# Reading a nanobody interface on 6-carboxy-5,6,7,8-tetrahydropterin synthase

The surface this nanobody covers is one face of a helix, where small, greasy and charged side chains lie close together, along with the loops beside it. It belongs to 6-carboxy-5,6,7,8-tetrahydropterin synthase from Planctomycetota. All structures and binding outcomes here are computational estimates, and none has been measured.

Target sequence: MFTISVETHFQASHQLTLPDGSKEPVHNHDWVVTASLSSEKLNNMGVVMDFHTLKAMVDKTVAGFDNTALDNISYFQQNNPSAENVAKYIYDKLRNELHEGVKLRSIRVVEEPGCSAKFRE

Starting nanobody: EVQLVESGGGLVQPGGSLTLSCAASGFTFSNIFMAWYRQAPGKKRELVAGVFSDGSTYYMDSVKGRFTISRDNAKNSVYLQMNSLRAEDTAVYYCAAIDYRKSYRMYWGQGTLVTVSS

Structure prediction before any mutation:
């Protein structure tokens, strides 16, 4: 089993809604995203997938987040834009672009240094 | 049989423009990421620009705003419009096709040389 990872980032704000319906202050972060793929086989270049190709796919998935308020994205109007939900959203979107030749192992999202959430199946 | 044939390379002065073309055959474009890579002497091959099957595009940071990738599915062709060329853009440019929906197999053309020099 071979595993590869790529890292990218985006800048976005988010505002969480508390259980009582009130909202926390808006916070802006430099979010770091790590996508990890695995495969039992290597391709004709001896890799799981070209790193630049994988990074391009991840960048495409998060392109709508950069320089935005996550709260304005329809998914995050129904799901608090926590690091956990951001990781899950990216996972679900990226999985739809992949097929049975590789496995999307996990998405890790760092909201700020030392604070991360990870989604996997 | 997958085949990729590049054309359009040449010698150009800094600030000039070139259009690279890639004629592709042997696969269905709807399931393929089409890309341009480049390799400068002594360096690793790097992704310059790509276009996904849904038409969305990717560019490396250093070419953003200067290069434009496009695909014409009727002609099975991919183009790279290169504007505001710099000496650092000098490389052999390769057309590539990546089947990211089946095997992630990569297919390469033979490359076309772009030289940016005064």
């Amino acid at each position: 089993m071979f595993t590869i990872s790529v890292e990218t980032h985006f800048q976005a704000s988010h505002q969480l809604t508390l259980p009582d319906g009130s909202k926390e202050p808006v916070h802006n972060h430099d979010w770091v995203v790590t996508a990890s793929l695995s495969s039992e086989k290597l391709n004709n270049m001896g890799v799981v997938m070209d790193f630049h190709t994988l990074k391009a796919m991840v960048d495409k998935t998060v392109a709508g987040f950069d320089n935005t308020a996550l709260d304005n994205i329809s998914y995050f109007q129904q799901n608090n834009p926590s690091a956990e939900n951001v990781a899950k959203y990216i996972y679900d979107k990226l999985r739809n672009e992949l097929h049975e030749g590789v496995k999307l192992r996990s998405i890790r999202v760092v909201e700020e240094p030392g604070c991360s959430a990870k989604f996997r199946e | 049989e997958v085949q990729l044939v590049e054309s359009g390379g040449g010698l150009v002065q800094p600030g000039g423009s070139l259009t690279l073309s890639c004629a592709a055959s042997g696969f269905t474009f709807s399931n393929i990421f089409m890309a341009w890579y480049r390799q400068a002497p002594g360096k690793k091959r790097e992704l310059v620009a790509g276009v996904f099957s849904d038409g969305s595009t990717y560019y490396m940071d250093s070419v953003k705003g200067r290069f434009t990738i496009s695909r014409d599915n009727a002609k099975n062709s991919v183009y790279l419009q290169m504007n505001s060329l710099r000496a650092e853009d000098t490389a052999v440019y390769y057309c590539a096709a990546i089947d990211y929906r089946k095997s992630y197999r990569m297919y390469w053309g033979q490359g076309t040389l772009v030289t940016v020099s005064s």

Residues are numbered sequentially along each chain, without an antibody numbering scheme. The binder's CDR1 and CDR2 loops face the target helix around Thr53, Ala56 and Lys60, while CDR3 reaches the target loops around Asn44 and His99. From the binder's framework, Tyr37 hydrogen-bonds to target Asp50, and Leu47 rests against target His52.

## S56F/R101G

Binder Ser56, in CDR2, grazes target Lys60, while Arg101, in CDR3, hydrogen-bonds through its backbone to target His99. What happens when the first gains a ring and the second loses its side chain?

The modelled interaction gets stronger. Phe56 lies against target Lys60 and Ala63, Gly101 only brushes His99 and Glu100, and binder Ile98 now meets target Thr53. The added packing probably helps, though this mutant alone cannot separate the substitutions. Both are carried forward in the best design so far.

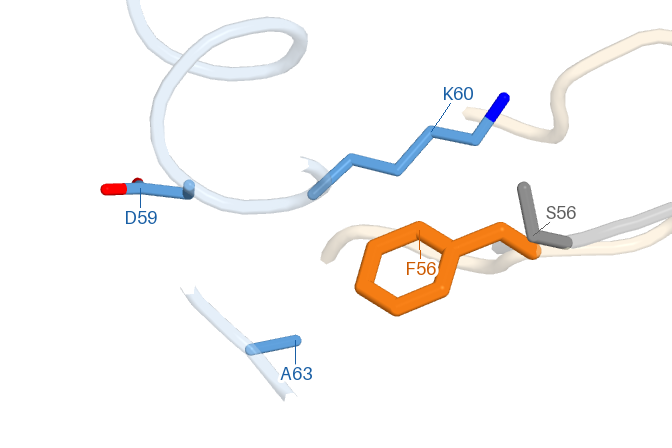
S56F beside target Asp59, Lys60 and Ala63, with the old side chain in gray, the new one in orange and target residues in blue. These views use one predicted model apiece and draw its polar contacts as dashes; some don't hold up in repeat predictions, and the text doesn't count them.

## I98K/M106E

In CDR3, Ile98 touches target Thr53, and Met106 rests on target Met45 and Asp50 while its backbone bonds to Asn44. How do charged residues fare in their places?

Predicted binding is greatly reduced, and the nanobody cannot be placed reliably. Burying charges may be costly, and Glu106 might repel target Asp50, but neither substitution can be singled out.

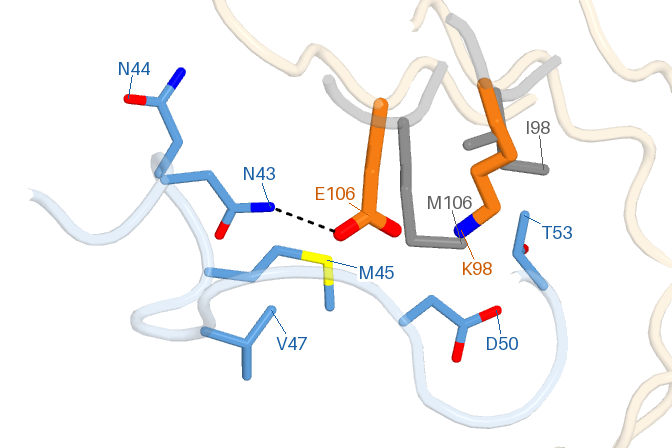
I98K/M106E with target Asn44, Met45, Asp50 and Thr53.

## F52A

The ring of binder Phe52, in CDR2, covers target Ala56, Met57 and Lys60. What follows if it is trimmed to a methyl group?

This is predicted to weaken binding sharply. No dependable binding arrangement emerges, presumably because alanine is too short to cover that nonpolar stretch of helix.

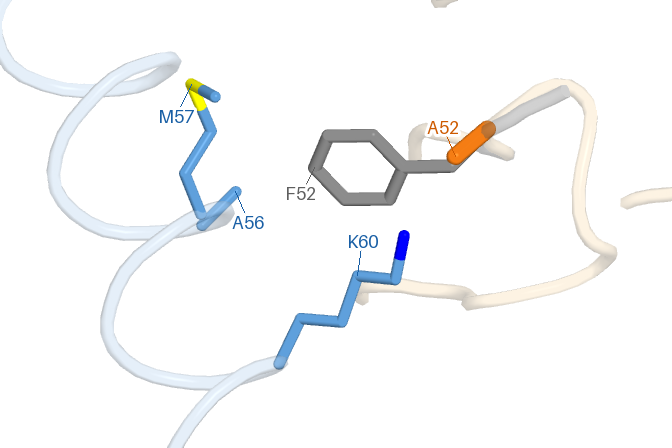
F52A laid onto the earlier design's pose, near target Ala56, Met57 and Lys60.

## S103N/M106D

Ser103 in CDR3 only skims target Asn43, whereas Met106 engages target Asn44, Met45 and Asp50. What do asparagine and aspartate do here?

The predicted effect is negative. Asn103 has no lasting partner, and Asp106 trades the methionine's contacts for a hydrogen bond to target Asn43. Binder Tyr104 also loses its bonds to target Asn43 and His99 and its contact with Met49. An acid near target Asp50 may unsettle the loop, although S103N could contribute.

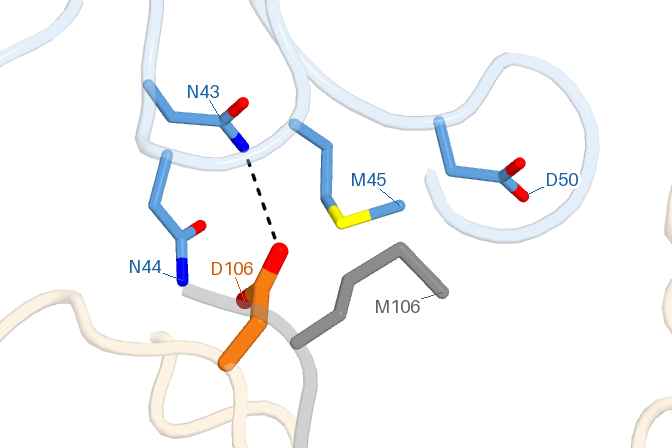
M106D among target Asn43, Asn44, Met45 and Asp50.

## F52S

Suppose binder Phe52, lying across target Ala56, Met57 and Lys60, becomes a small polar serine. Which way does the prediction move?

The substitution is computed to be highly unfavorable, leaving the nanobody's position uncertain. As with alanine, lost hydrophobic bulk is the likely cause.

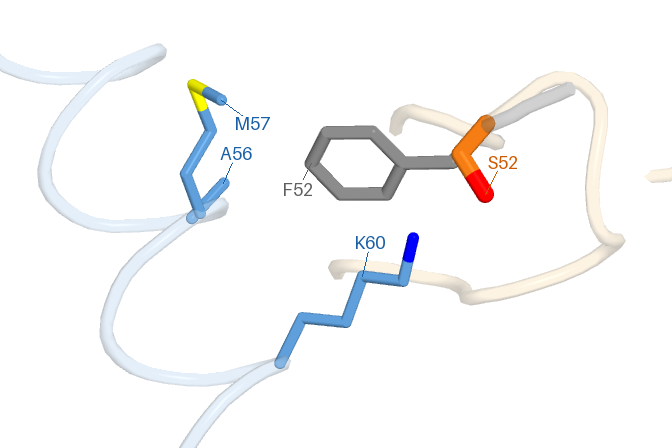
F52S superimposed on the earlier design's pose, with target Ala56, Met57 and Lys60.

## F56E/I98F

Binder Phe56 contacts target Lys60 and Ala63, and binder Ile98 contacts Thr53. What comes of putting an acid near the lysine and a ring near the threonine?

The modelled interaction gets much weaker. Glu56 still touches Lys60 but forms no salt bridge and gives up Ala63. Phe98 reaches target Met49 as well as Thr53, and binder Tyr104 and Trp108 gain contacts, while Met106 leaves target Asp50. Losing the ring at 56 may outweigh these gains, or Phe98 may itself fit poorly.

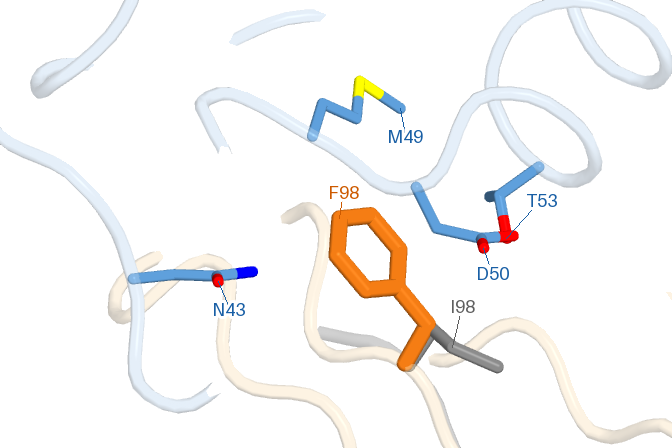
I98F beside target Asn43, Met49, Asp50 and Thr53.

## F33H

In the best design so far, Phe33 of CDR1 sits against target Thr53 and Ala56. How does histidine's smaller, more polar ring compare?

Predicted binding is reduced. His33 hardly reaches Thr53, and the nanobody shifts. Binder Tyr58 gains contact with target Thr53 and binder Met60 with His52, but Phe52, Phe56 and Ile98 each lose a contact on the helix. Phe33 thus seems to help seat its neighbors.

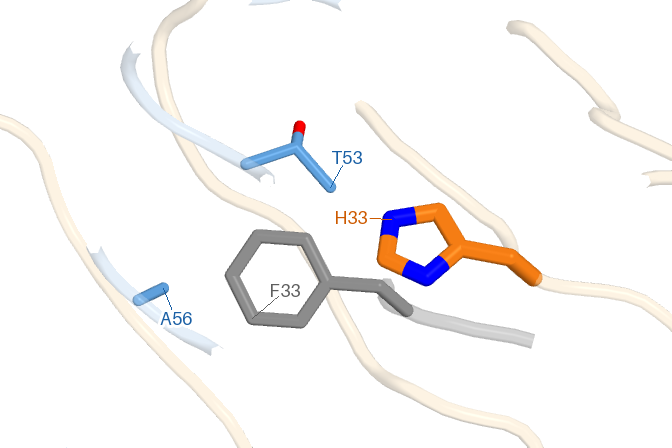
F33H facing target Thr53 and Ala56.

## F33S

What if binder Phe33, over the same target Thr53 and Ala56, is exchanged for serine?

The predicted effect is strongly negative, and no trustworthy placement is found. Serine fares worse than histidine, which suggests that the bulk of a ring matters here.

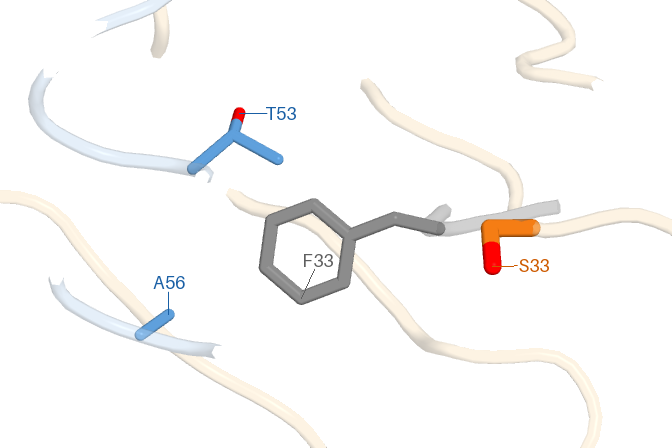
F33S with target Thr53 and Ala56.

## F56S

Binder Phe56 spans target Lys60 and Ala63. What happens if it returns to serine while Gly101 stays?

The reversal is predicted to weaken binding greatly. Ser56 touches Lys60 but not Ala63, and CDR3 rearranges: Tyr100 and Lys102 gain backbone bonds to target His99, while Ile98 leaves target Thr53 and Tyr104 leaves Met49. This mutant isolates the value of Phe56, which probably comes from covering more of the helix.

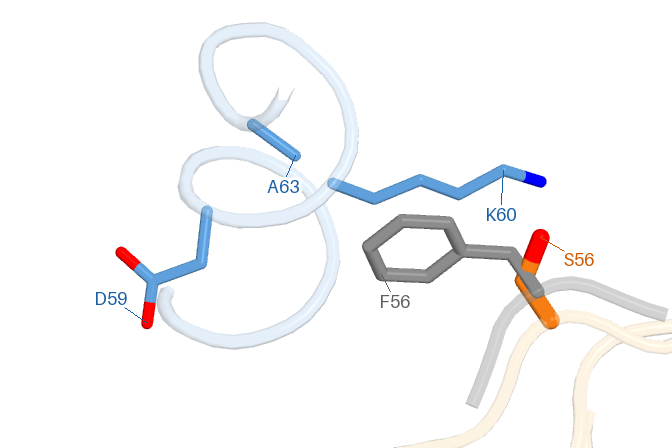
F56S near target Asp59, Lys60 and Ala63.

## N31Y/Y58R

Asn31 in CDR1 lightly touches target His99, and Tyr58 in CDR2 leans on target Ala56 and Asp59. How does a tyrosine at 31 combine with an arginine near that aspartate?

The pair is computed to be very unfavorable. With no reliable model of the complex, contacts cannot explain the result or show which substitution is responsible.

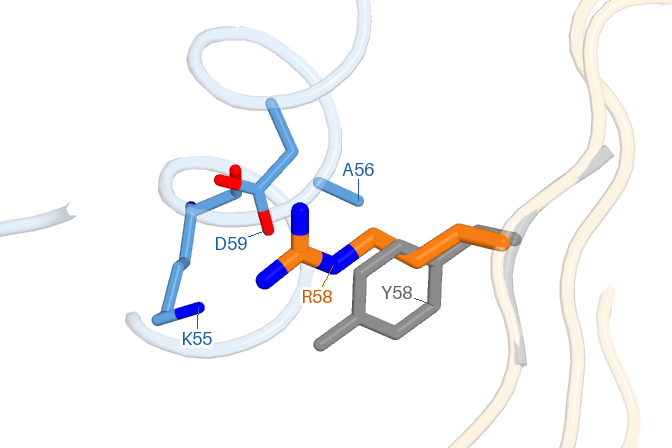
Y58R laid onto the earlier design's pose, beside target Lys55, Ala56 and Asp59.

## Y58F

Binder Tyr58 meets target Ala56 and Asp59. What is the effect of removing only its hydroxyl?

The modelled interaction gets weaker. Phe58 keeps Ala56 but loses Asp59, and binder Phe52 slips off target Lys60. A polar group on the ring appears useful for reaching the aspartate.

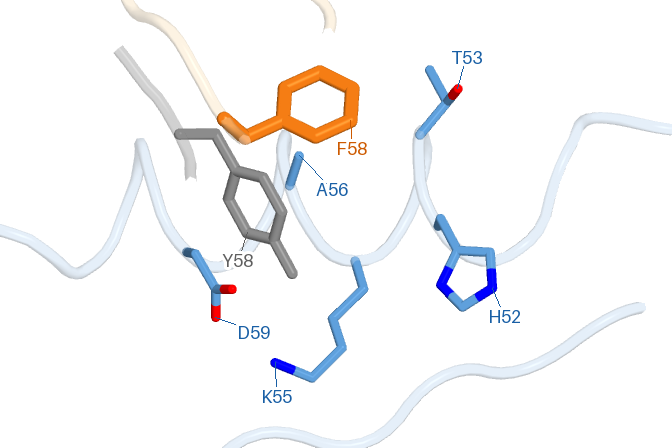
Y58F with nearby target residues, including Lys55, Ala56 and Asp59.

## M106T

Binder Met106 lies on target Met45 and Asp50, with a backbone bond to Asn44. How does a short, branched, uncharged threonine do?

Predicted binding is essentially unchanged, and methionine stays. Thr106 keeps the Asn44 bond and the Met45 contact. Binder Tyr104 loses its links to target Asn43, Met49 and His99, but Tyr100 picks up target Glu97 and His99, and Phe56 reaches Asp59. The gains and losses plausibly cancel.

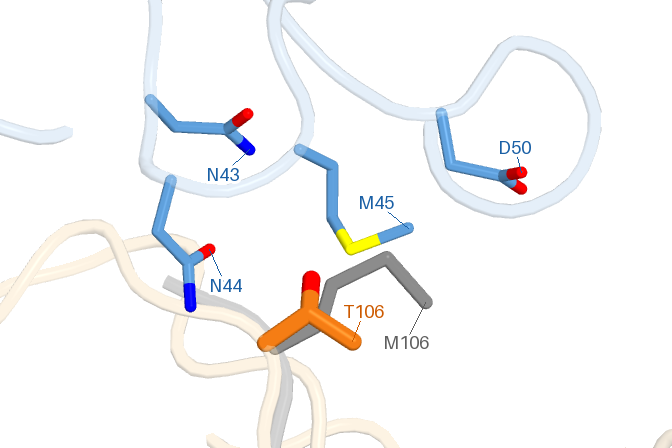
M106T next to target Asn43, Asn44, Met45 and Asp50.

## D54Y

Asp54 in CDR2 forms a salt bridge with target Lys60. What results from exchanging its charge for an aromatic ring?

Predicted binding is severely reduced, and the model settles on no convincing complex. Tyrosine cannot make the salt bridge and may also be too bulky for the site.

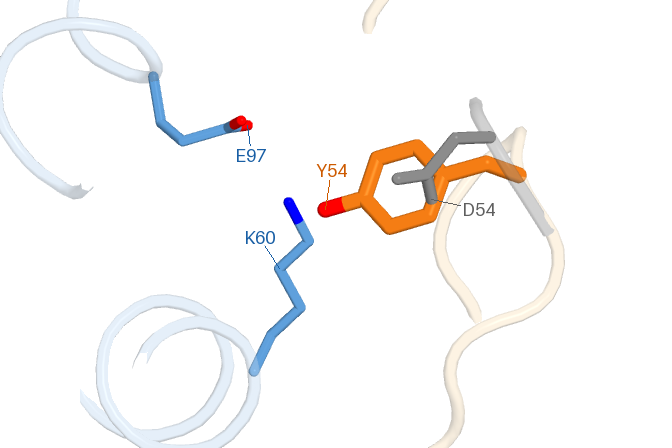
D54Y with target Lys60 and Glu97.

## Y104L

Tyr104 in CDR3 nestles against target Met49 and Val102. Its backbone bonds to target Asn43 and its hydroxyl to the backbone of His99. What does leucine make of this site?

The predicted effect is about neutral, and tyrosine is retained. Leu104 preserves the Asn43 bond and the hydrophobic contacts and also touches His99. Binder Tyr100 and Lys102 form backbone bonds to His99, perhaps making up for the missing hydroxyl.

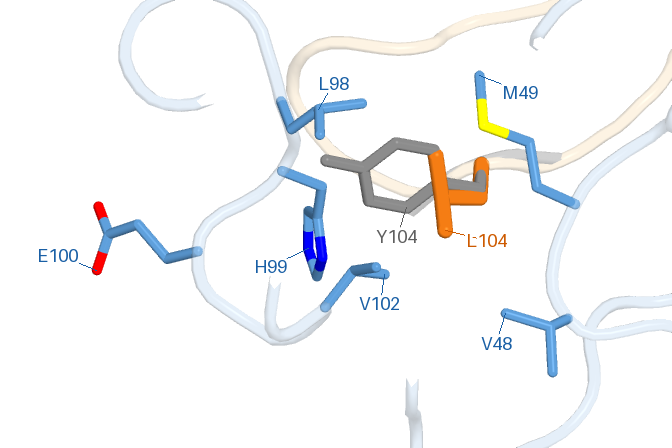
Y104L among target residues including Met49, His99 and Val102.

## F33Y/Y58F

Binder Phe33 touches target Thr53 and Ala56, and binder Tyr58 touches Ala56 and Asp59. What if the first gains a hydroxyl as the second loses one?

This mutant is predicted to weaken binding. Tyr33 retains only Thr53, Phe58 retains only Ala56, and binder Ile98 parts from Thr53. Since Y58F was unfavorable alone, the effect of F33Y remains unclear.

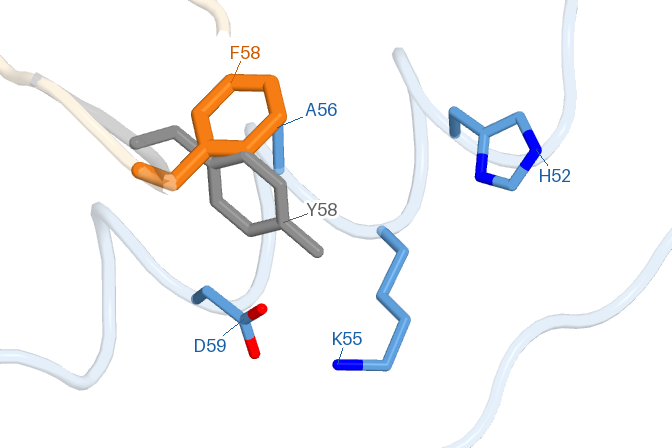
Y58F beside target His52, Lys55, Ala56 and Asp59.

## I98Q

Ile98 in CDR3 rests against target Thr53. How does glutamine, longer and tipped with a neutral amide, compare?

Predicted binding is improved, and I98Q joins the best design so far. Gln98 keeps Thr53, extends to target Met49 and hydrogen-bonds to the backbone of Asp50. Phenylalanine also reached Met49 in a double mutant, but glutamine can additionally satisfy a polar backbone group, which may be its advantage.

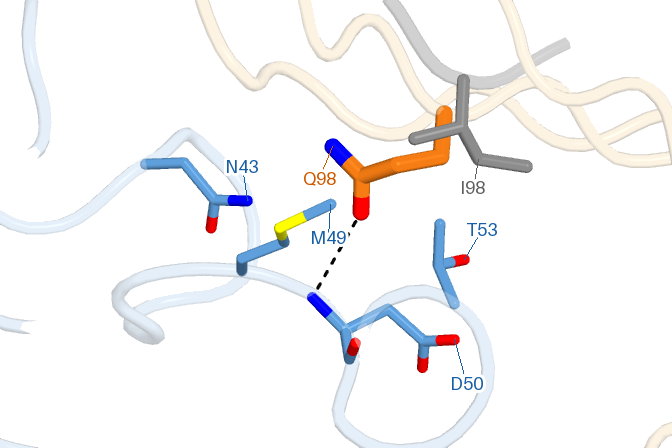
I98Q near target Asn43, Met49, Asp50 and Thr53.

## Y58W

With Gln98 in place, binder Tyr58 still lies against target Ala56 and Asp59. What does tryptophan's larger ring system change?

The substitution is computed to be favorable and is carried forward. Trp58 holds both contacts and adds a hydrogen bond to Asp59. Indole likely suits this spot because it offers a broad face to the alanine and an NH donor to the aspartate, whereas phenylalanine has no donor.

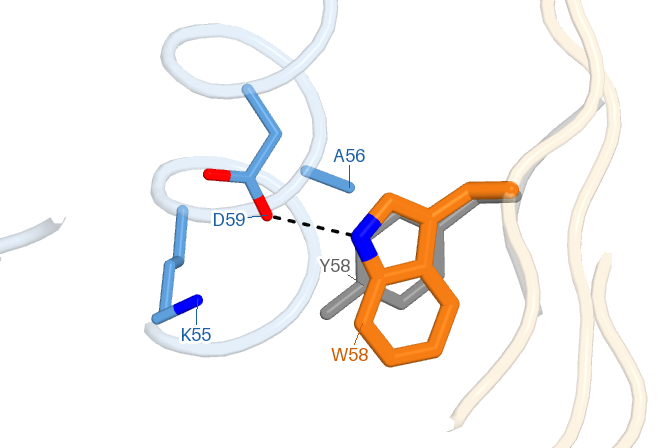
Y58W alongside target Lys55, Ala56 and Asp59.

## F52V/W58K

Binder Phe52 covers target Ala56, Met57 and Lys60, while Trp58 touches Ala56 and bonds to Asp59. Where do a smaller hydrophobe at 52 and a positive charge at 58 lead?

The modelled interaction gets weaker, so neither is kept. Val52 makes only glancing contact with Ala56 and Lys60. Lys58 touches Ala56 and forms a salt bridge with Asp59, but sits near the like charge of target Lys55. Lost ring packing and repulsion probably outweigh the bridge and the new contacts made by binder Asp54, Phe56 and Tyr100.

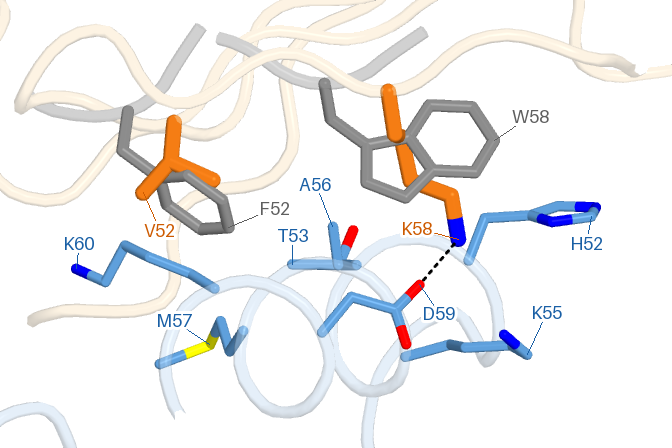
F52V/W58K with target residues including Lys55, Ala56, Met57, Asp59 and Lys60.

## S56F/Y58W/I98Q/R101G

The best design overall carries these four substitutions, and its predicted binding is greatly improved over the start, with a confidently modelled interface.

Final nanobody: EVQLVESGGGLVQPGGSLTLSCAASGFTFSNIFMAWYRQAPGKKRELVAGVFSDGFTWYMDSVKGRFTISRDNAKNSVYLQMNSLRAEDTAVYYCAAQDYGKSYRMYWGQGTLVTVSS

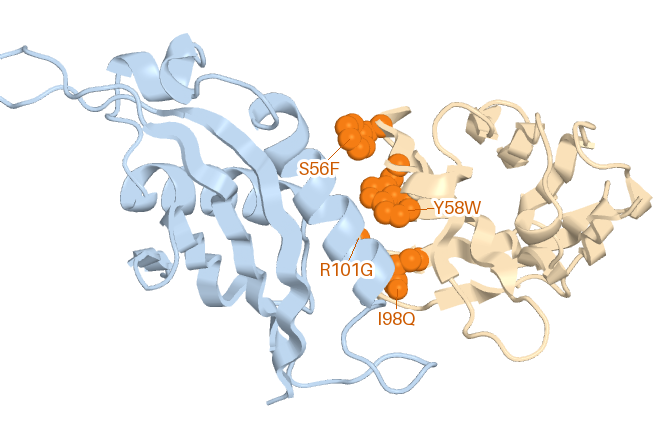
The whole final complex, with the target in pale blue, the binder in pale orange and the side chains that differ from the start as orange spheres.

## What this target wants from a binder

The predictions favor aromatic cover along the target helix: binder Phe33 over Thr53 and Ala56, Phe52 over Ala56, Met57 and Lys60, and Phe56 over Lys60 and Ala63. Around these rings they favor well-placed polar partners, with binder Asp54 pairing with target Lys60, Trp58 donating a hydrogen bond to Asp59, and Gln98 bonding to the backbone of Asp50.

Against the target loops there appears to be more freedom. Binder position 104 accepts tyrosine or leucine against Met49 and Val102, and position 106 accepts methionine or threonine, both of which keep the backbone bond to Asn44.

The predictions argue against shrinking the rings at 33, 52 and 56, replacing Asp54 with a bulky neutral residue, or removing the donor at 58. They also suggest caution with new charges at 56, 58, 98 and 106. These were tried only in double mutants, but each such mutant had weaker predicted binding, even when a new salt bridge formed.